Substitutions in an antibody Fv designed against a sunflower heavy metal-associated domain

The target was a Helianthus annuus sequence from the heavy metal-associated domain superfamily, possibly one domain of a larger protein.

Target sequence: MLQKKIVINIQTNCEKCRTEAMKAAAKALGVNSVEVQGEDKKRMVVIGEGVDAAALTKLVRKKIKNASLEMVQQL

Starting Fv: VH: QVQLQESGPELVKPGASVKISCKASGYTFVRLAMSWVKQSNGKSLEWIGIIYEADGLTNYNQKFKGKATLTVDQASSTAYMQLNSLTSEDSAVYYCVRAIPESLGLGYWGQGTTLTVSS VL: DIVLTQSPSSIYASLGERVTLTCKASQDIGNELNWFQQKPGKSPKTLIYRASKLADGVPSRFSGGGSGQDYSLTISSLEFEDIGIYYCLQDDDYPYTFGGGTRLEIK

The site combined a basic helical face (K58, R61, K62), an acidic loop residue (D52), nonpolar surface (A53, A54, L69, M71) and a strand lysine (K4). Binder residues are labelled heavy or light, and unlabelled residues belong to the target. Numbering is sequential along each chain. All structures and binding outcomes came from computation rather than experiment.

1. Heavy L57->F with light E32->S, R50->L and Y94->F gave a large predicted loss against the starting design. Light E32 had formed salt bridges with K58 and R61, and light Y94 a hydrogen bond with D52. Removing that carboxylate and hydroxyl plausibly hurt, but the variant could not be placed reliably and no substitution was isolated.

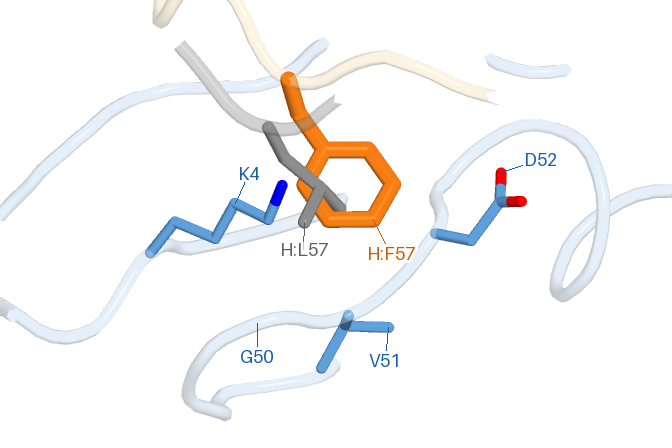
Heavy L57->F is shown with the old side chain gray, the new one orange and target K4, G50, V51 and D52 blue. Only one of the repeated predictions is pictured each time, with dashes for its possible hydrogen bonds; the text follows the consensus of the predictions, so the two can differ.

2. Combining heavy V30->F, D55->L and L57->E with light Y94->L also produced a large predicted loss. The leucines could not reproduce the salt bridge from heavy D55 to K4 or the hydrogen bond from light Y94. Heavy L57 had rested against G50 and D52, where glutamate might be repelled, although no dependable model showed this.

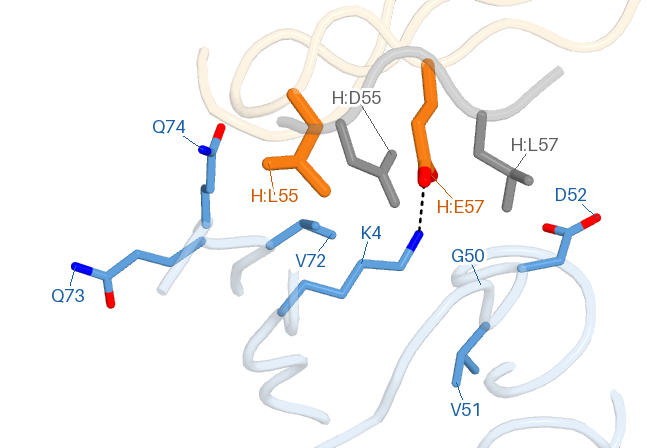
Heavy D55->L and L57->E appear with target residues including K4, G50 and D52.

3. Heavy D55->L, L57->F and L104->K were tried with light D92->L, and the predicted loss was large. The acids that had paired with K4 and K62 were removed, and a charge replaced the leucine lying against A54 and L69. With the binding geometry unresolved, any of these could have contributed.

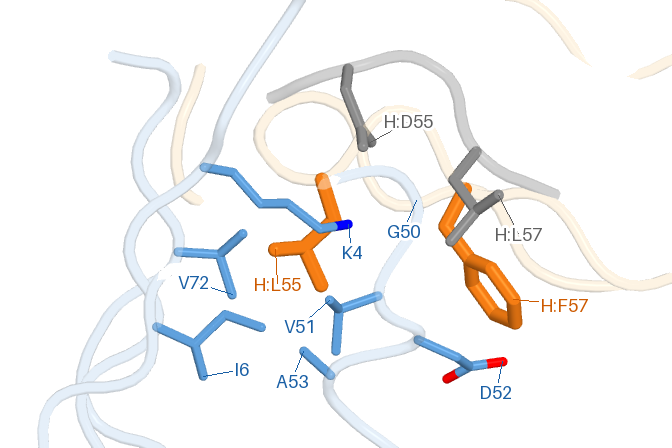
Heavy L57->F and D55->L are overlaid on the earlier pose beside target K4, G50 and D52.

4. Heavy D55->N alone caused a large predicted loss. The aspartate had formed a salt bridge with K4, and the variant had no well-defined placement. Because asparagine is similar in size but neutral, the result suggested that K4 needed a negative partner nearby.

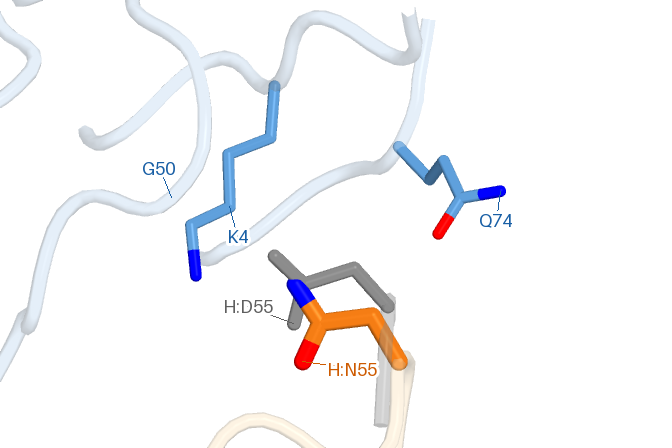
Heavy D55->N is shown with target K4, G50 and Q74.

5. Heavy L57->I and N59->S, together with light D91->K and Y94->W, led to a large predicted loss. Light D91 had held K58 through a salt bridge and a backbone hydrogen bond, so lysine there may have been repelled. Tryptophan also lacked the hydroxyl that light Y94 had offered D52. The modelled complex was too uncertain to separate these possibilities.

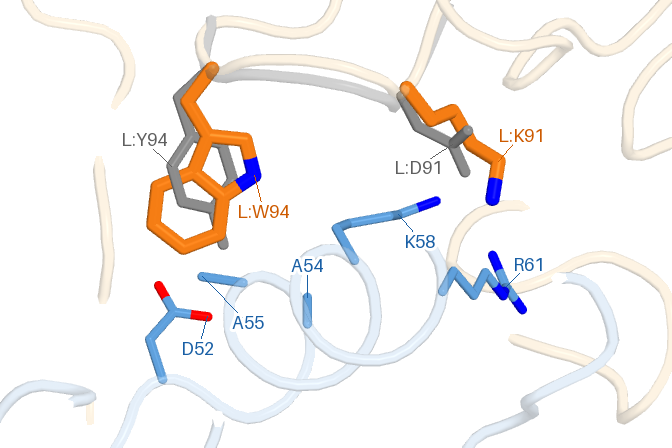
Light Y94->W and D91->K are overlaid on the earlier pose beside target D52, K58 and R61.

6. For light Y94->T, the result was a large predicted loss. Tyrosine had both pressed against D52 and hydrogen-bonded to it. Threonine retained a hydroxyl but was probably too short to do either, although no reliable pose was obtained.

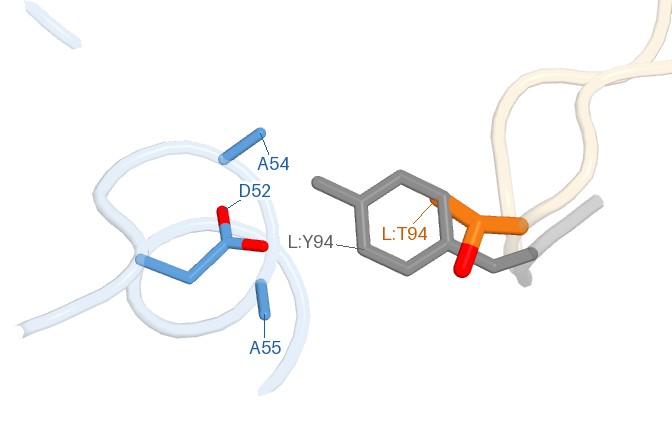
Light Y94->T is shown with target D52, A54 and A55.

7. Heavy L104->I left predicted binding about unchanged and was not kept. Leucine had contacted A54 and L69, whereas isoleucine made no persistent target contact. The contacts did not explain why this cost so little.

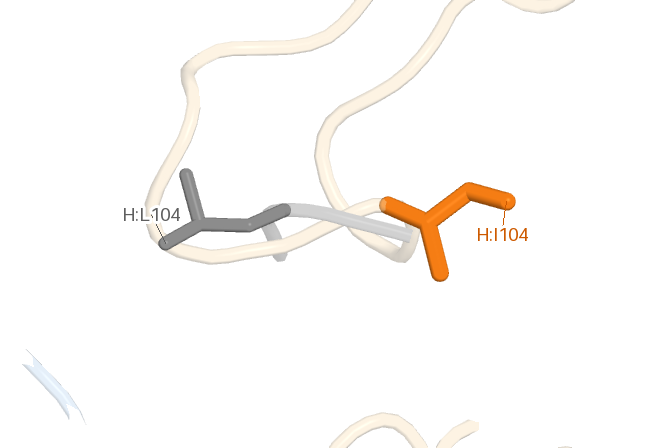
Heavy L104->I is shown in the new pose, with no target residue near enough to draw.

8. Heavy E102->D with light G30->Y brought a predicted gain. Heavy E102 had only grazed R61, while the shorter aspartate made a backbone hydrogen bond with it. Light Y30 lay against K62, where glycine had made no lasting contact, and an aromatic ring suits the long aliphatic stem of lysine. Either addition may have outweighed the separation of heavy L32 from L69 and M71. This variant became the best design so far.

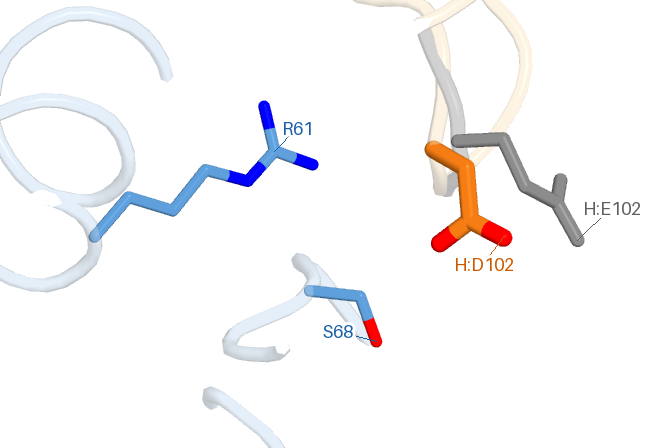
Heavy E102->D is shown with target R61 and S68.

9. Light E32->D and R50->S gave a large predicted loss against that new design. Serine removed a positive charge close to R61, but also the arginine's packing against it. The shorter acid may have failed to span K58 and R61 as light E32 had. No trustworthy pose emerged to distinguish the two effects.

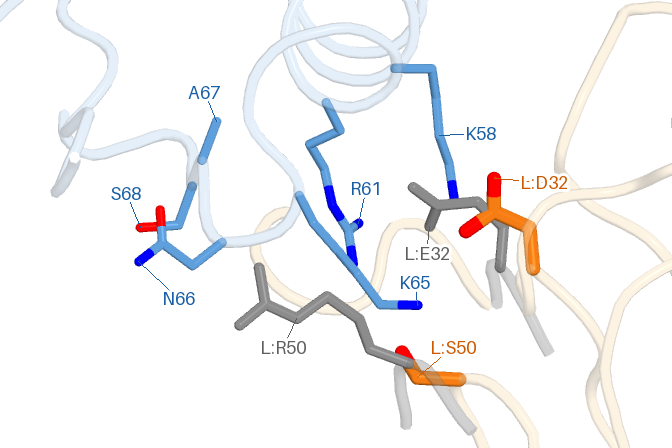
Light E32->D and R50->S appear with target residues including K58, R61 and K65.

10. Pairing heavy D55->P with light N31->S resulted in a large predicted loss. Light N31 had made no stable contact, whereas heavy D55 had paired with K4. Leaving that lysine without an acid was the likelier cause, though the variant's placement was uncertain.

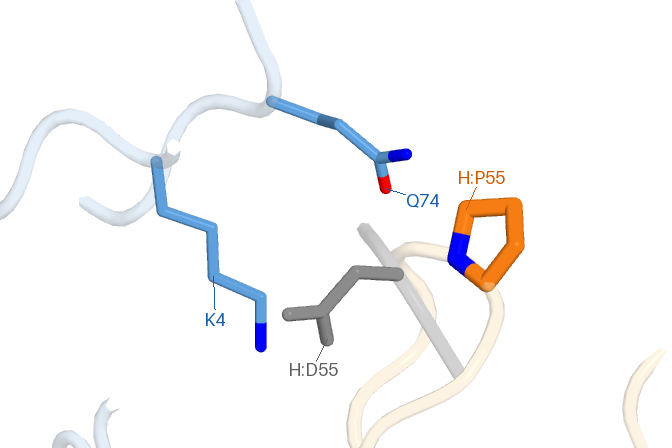
Heavy D55->P is shown with target K4 and Q74.

11. With heavy R31->E and Y52->F plus light E32->D and D91->S, a large predicted loss followed. Heavy R31 had touched M71, and heavy Y52 had hydrogen-bonded to D52 and the backbone of A53 and A54. Both acids paired with K58 were also altered. Weaker pairing with the basic helix was one possible cause, but no reliable complex was modelled.

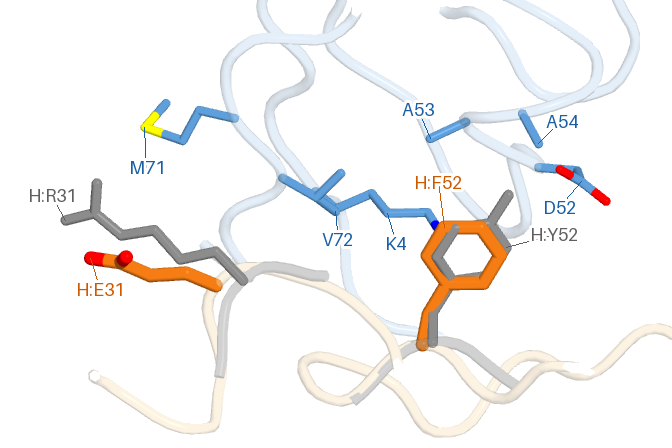
Heavy Y52->F and R31->E appear with target residues including D52, A53, A54 and M71.

12. Heavy L57->W was roughly neutral for predicted binding and was not retained. Tryptophan covered G50 and D52 as leucine had, suggesting room for bulk but little reward for it. Elsewhere, heavy L32 regained contact with L69, while light D91 lost its salt bridge to K58.

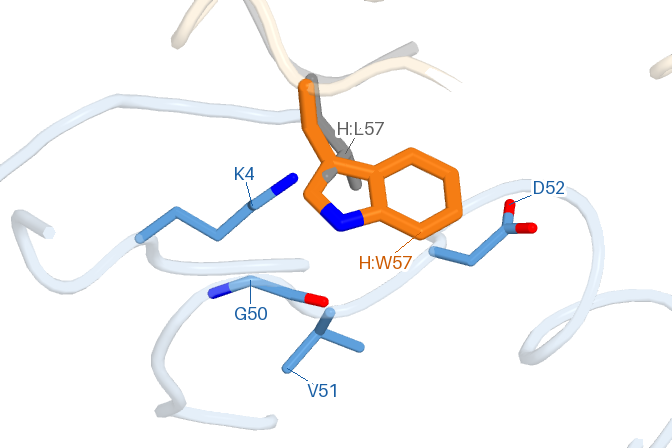
Heavy L57->W is shown with target K4, G50, V51 and D52.

13. Heavy Y52->T and D55->P together made little predicted difference, and neither was kept. Threonine only brushed D52 and proline Q74, so the tyrosine's hydrogen bonds and the original K4 salt bridge disappeared. However, heavy E53 now paired with K4, heavy L57 reached V51, and heavy S103 made a backbone hydrogen bond with K58. The replacement acid may explain why proline was tolerated here, unlike in trial 10.

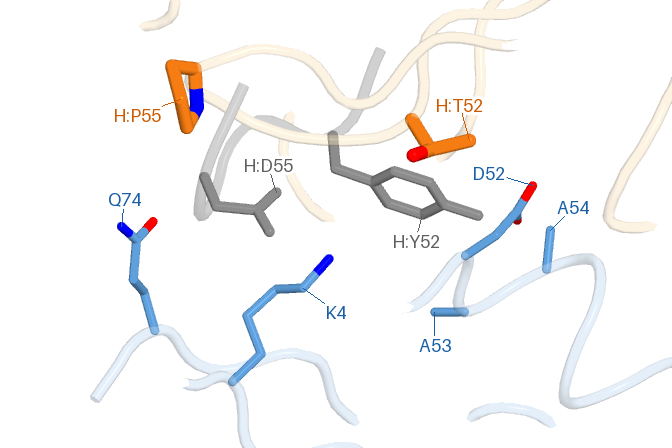
Heavy Y52->T and D55->P appear with target K4, D52, A53, A54 and Q74.

14. Heavy R31->L and L57->T with light N31->S and D92->I yielded a predicted gain. Heavy L31 met nonpolar L69, whereas arginine had touched M71. Light I92 lay along K58 and K62, and neighbouring light D93 took over the K62 salt bridge. Heavy T57 only skimmed K4 and G50, as light S31 did K65. Heavy S103 gained a backbone hydrogen bond with K58, heavy Y52 moved its packing from A53 to A54, and heavy D55 lost its packing against K4. Added nonpolar contact with preserved charge pairing may have helped, though no single substitution could be credited. All four were carried forward.

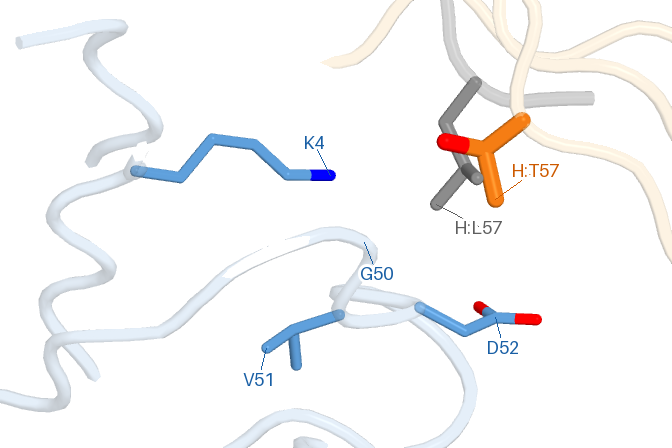
Heavy L57->T is shown with target K4, G50, V51 and D52.

15. Heavy L32->D produced a predicted gain over the best design so far and was kept. Neither side chain contacted the target consistently, but heavy V30 gained packing against L69 and E70. The benefit was therefore probably indirect, perhaps through a change in loop shape.

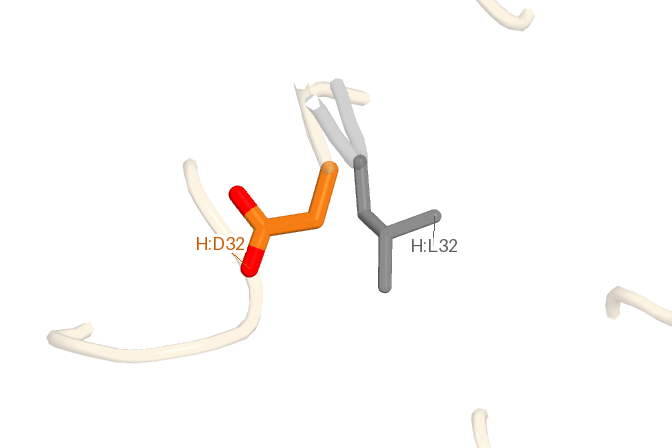
Heavy L32->D is shown with no target residue close enough to draw.

16. Heavy L31->Y, I50->Q and Y52->I with light R50->K gave a large predicted loss. Heavy L31 had contacted A54 and L69, heavy I50 had grazed D52, heavy Y52 had hydrogen-bonded around D52, and light R50 had engaged R61 and the K65 backbone. None of the replacements held a steady contact. The Fv shifted, heavy V30 left L69 and E70, and heavy S103 lost its bond to K58. The responsible substitution could not be identified.

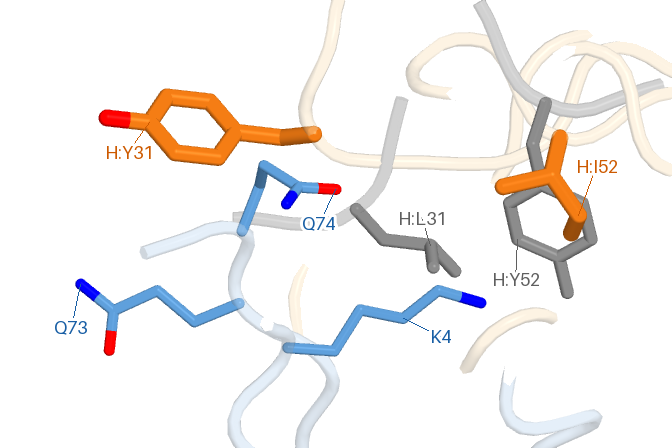
Heavy L31->Y and Y52->I are shown in the new pose with target K4, Q73 and Q74.

The best design overall came from trial 15. It carried heavy R31->L, L32->D, L57->T and E102->D with light G30->Y, N31->S and D92->I, and showed a large predicted gain over the start, with a confidently modelled interface.

Final Fv: VH: QVQLQESGPELVKPGASVKISCKASGYTFVLDAMSWVKQSNGKSLEWIGIIYEADGTTNYNQKFKGKATLTVDQASSTAYMQLNSLTSEDSAVYYCVRAIPDSLGLGYWGQGTTLTVSS VL: DIVLTQSPSSIYASLGERVTLTCKASQDIYSELNWFQQKPGKSPKTLIYRASKLADGVPSRFSGGGSGQDYSLTISSLEFEDIGIYYCLQDIDYPYTFGGGTRLEIK

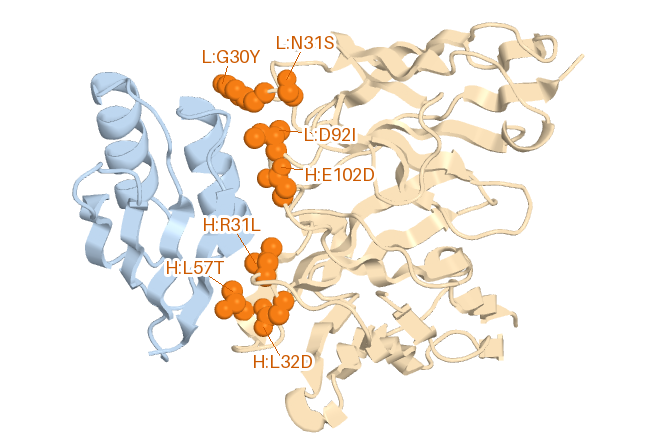
The whole final complex is shown with the target pale blue, the binder pale orange and side chains differing from the start as orange spheres.

The predictions favored acids facing the target's basic residues: light E32, D91 and D93 and heavy D102 along K58, R61 and K62, and heavy D55 at K4. Around D52 they favored tyrosines able both to pack and to hydrogen-bond, at light 94 and, less strictly, heavy 52. Nonpolar heavy V30, L31 and L104 covered the patch around A54, L69 and M71, while light Y30 and I92 lay against the helix lysines. Aspartate was preferred to leucine at heavy 32, outside direct contact, and extra bulk at heavy 57 brought no benefit. The predictions argued against shortening light Y94, removing an acid unless a neighbour took over its partner, and, more tentatively, placing a positive charge opposite K58.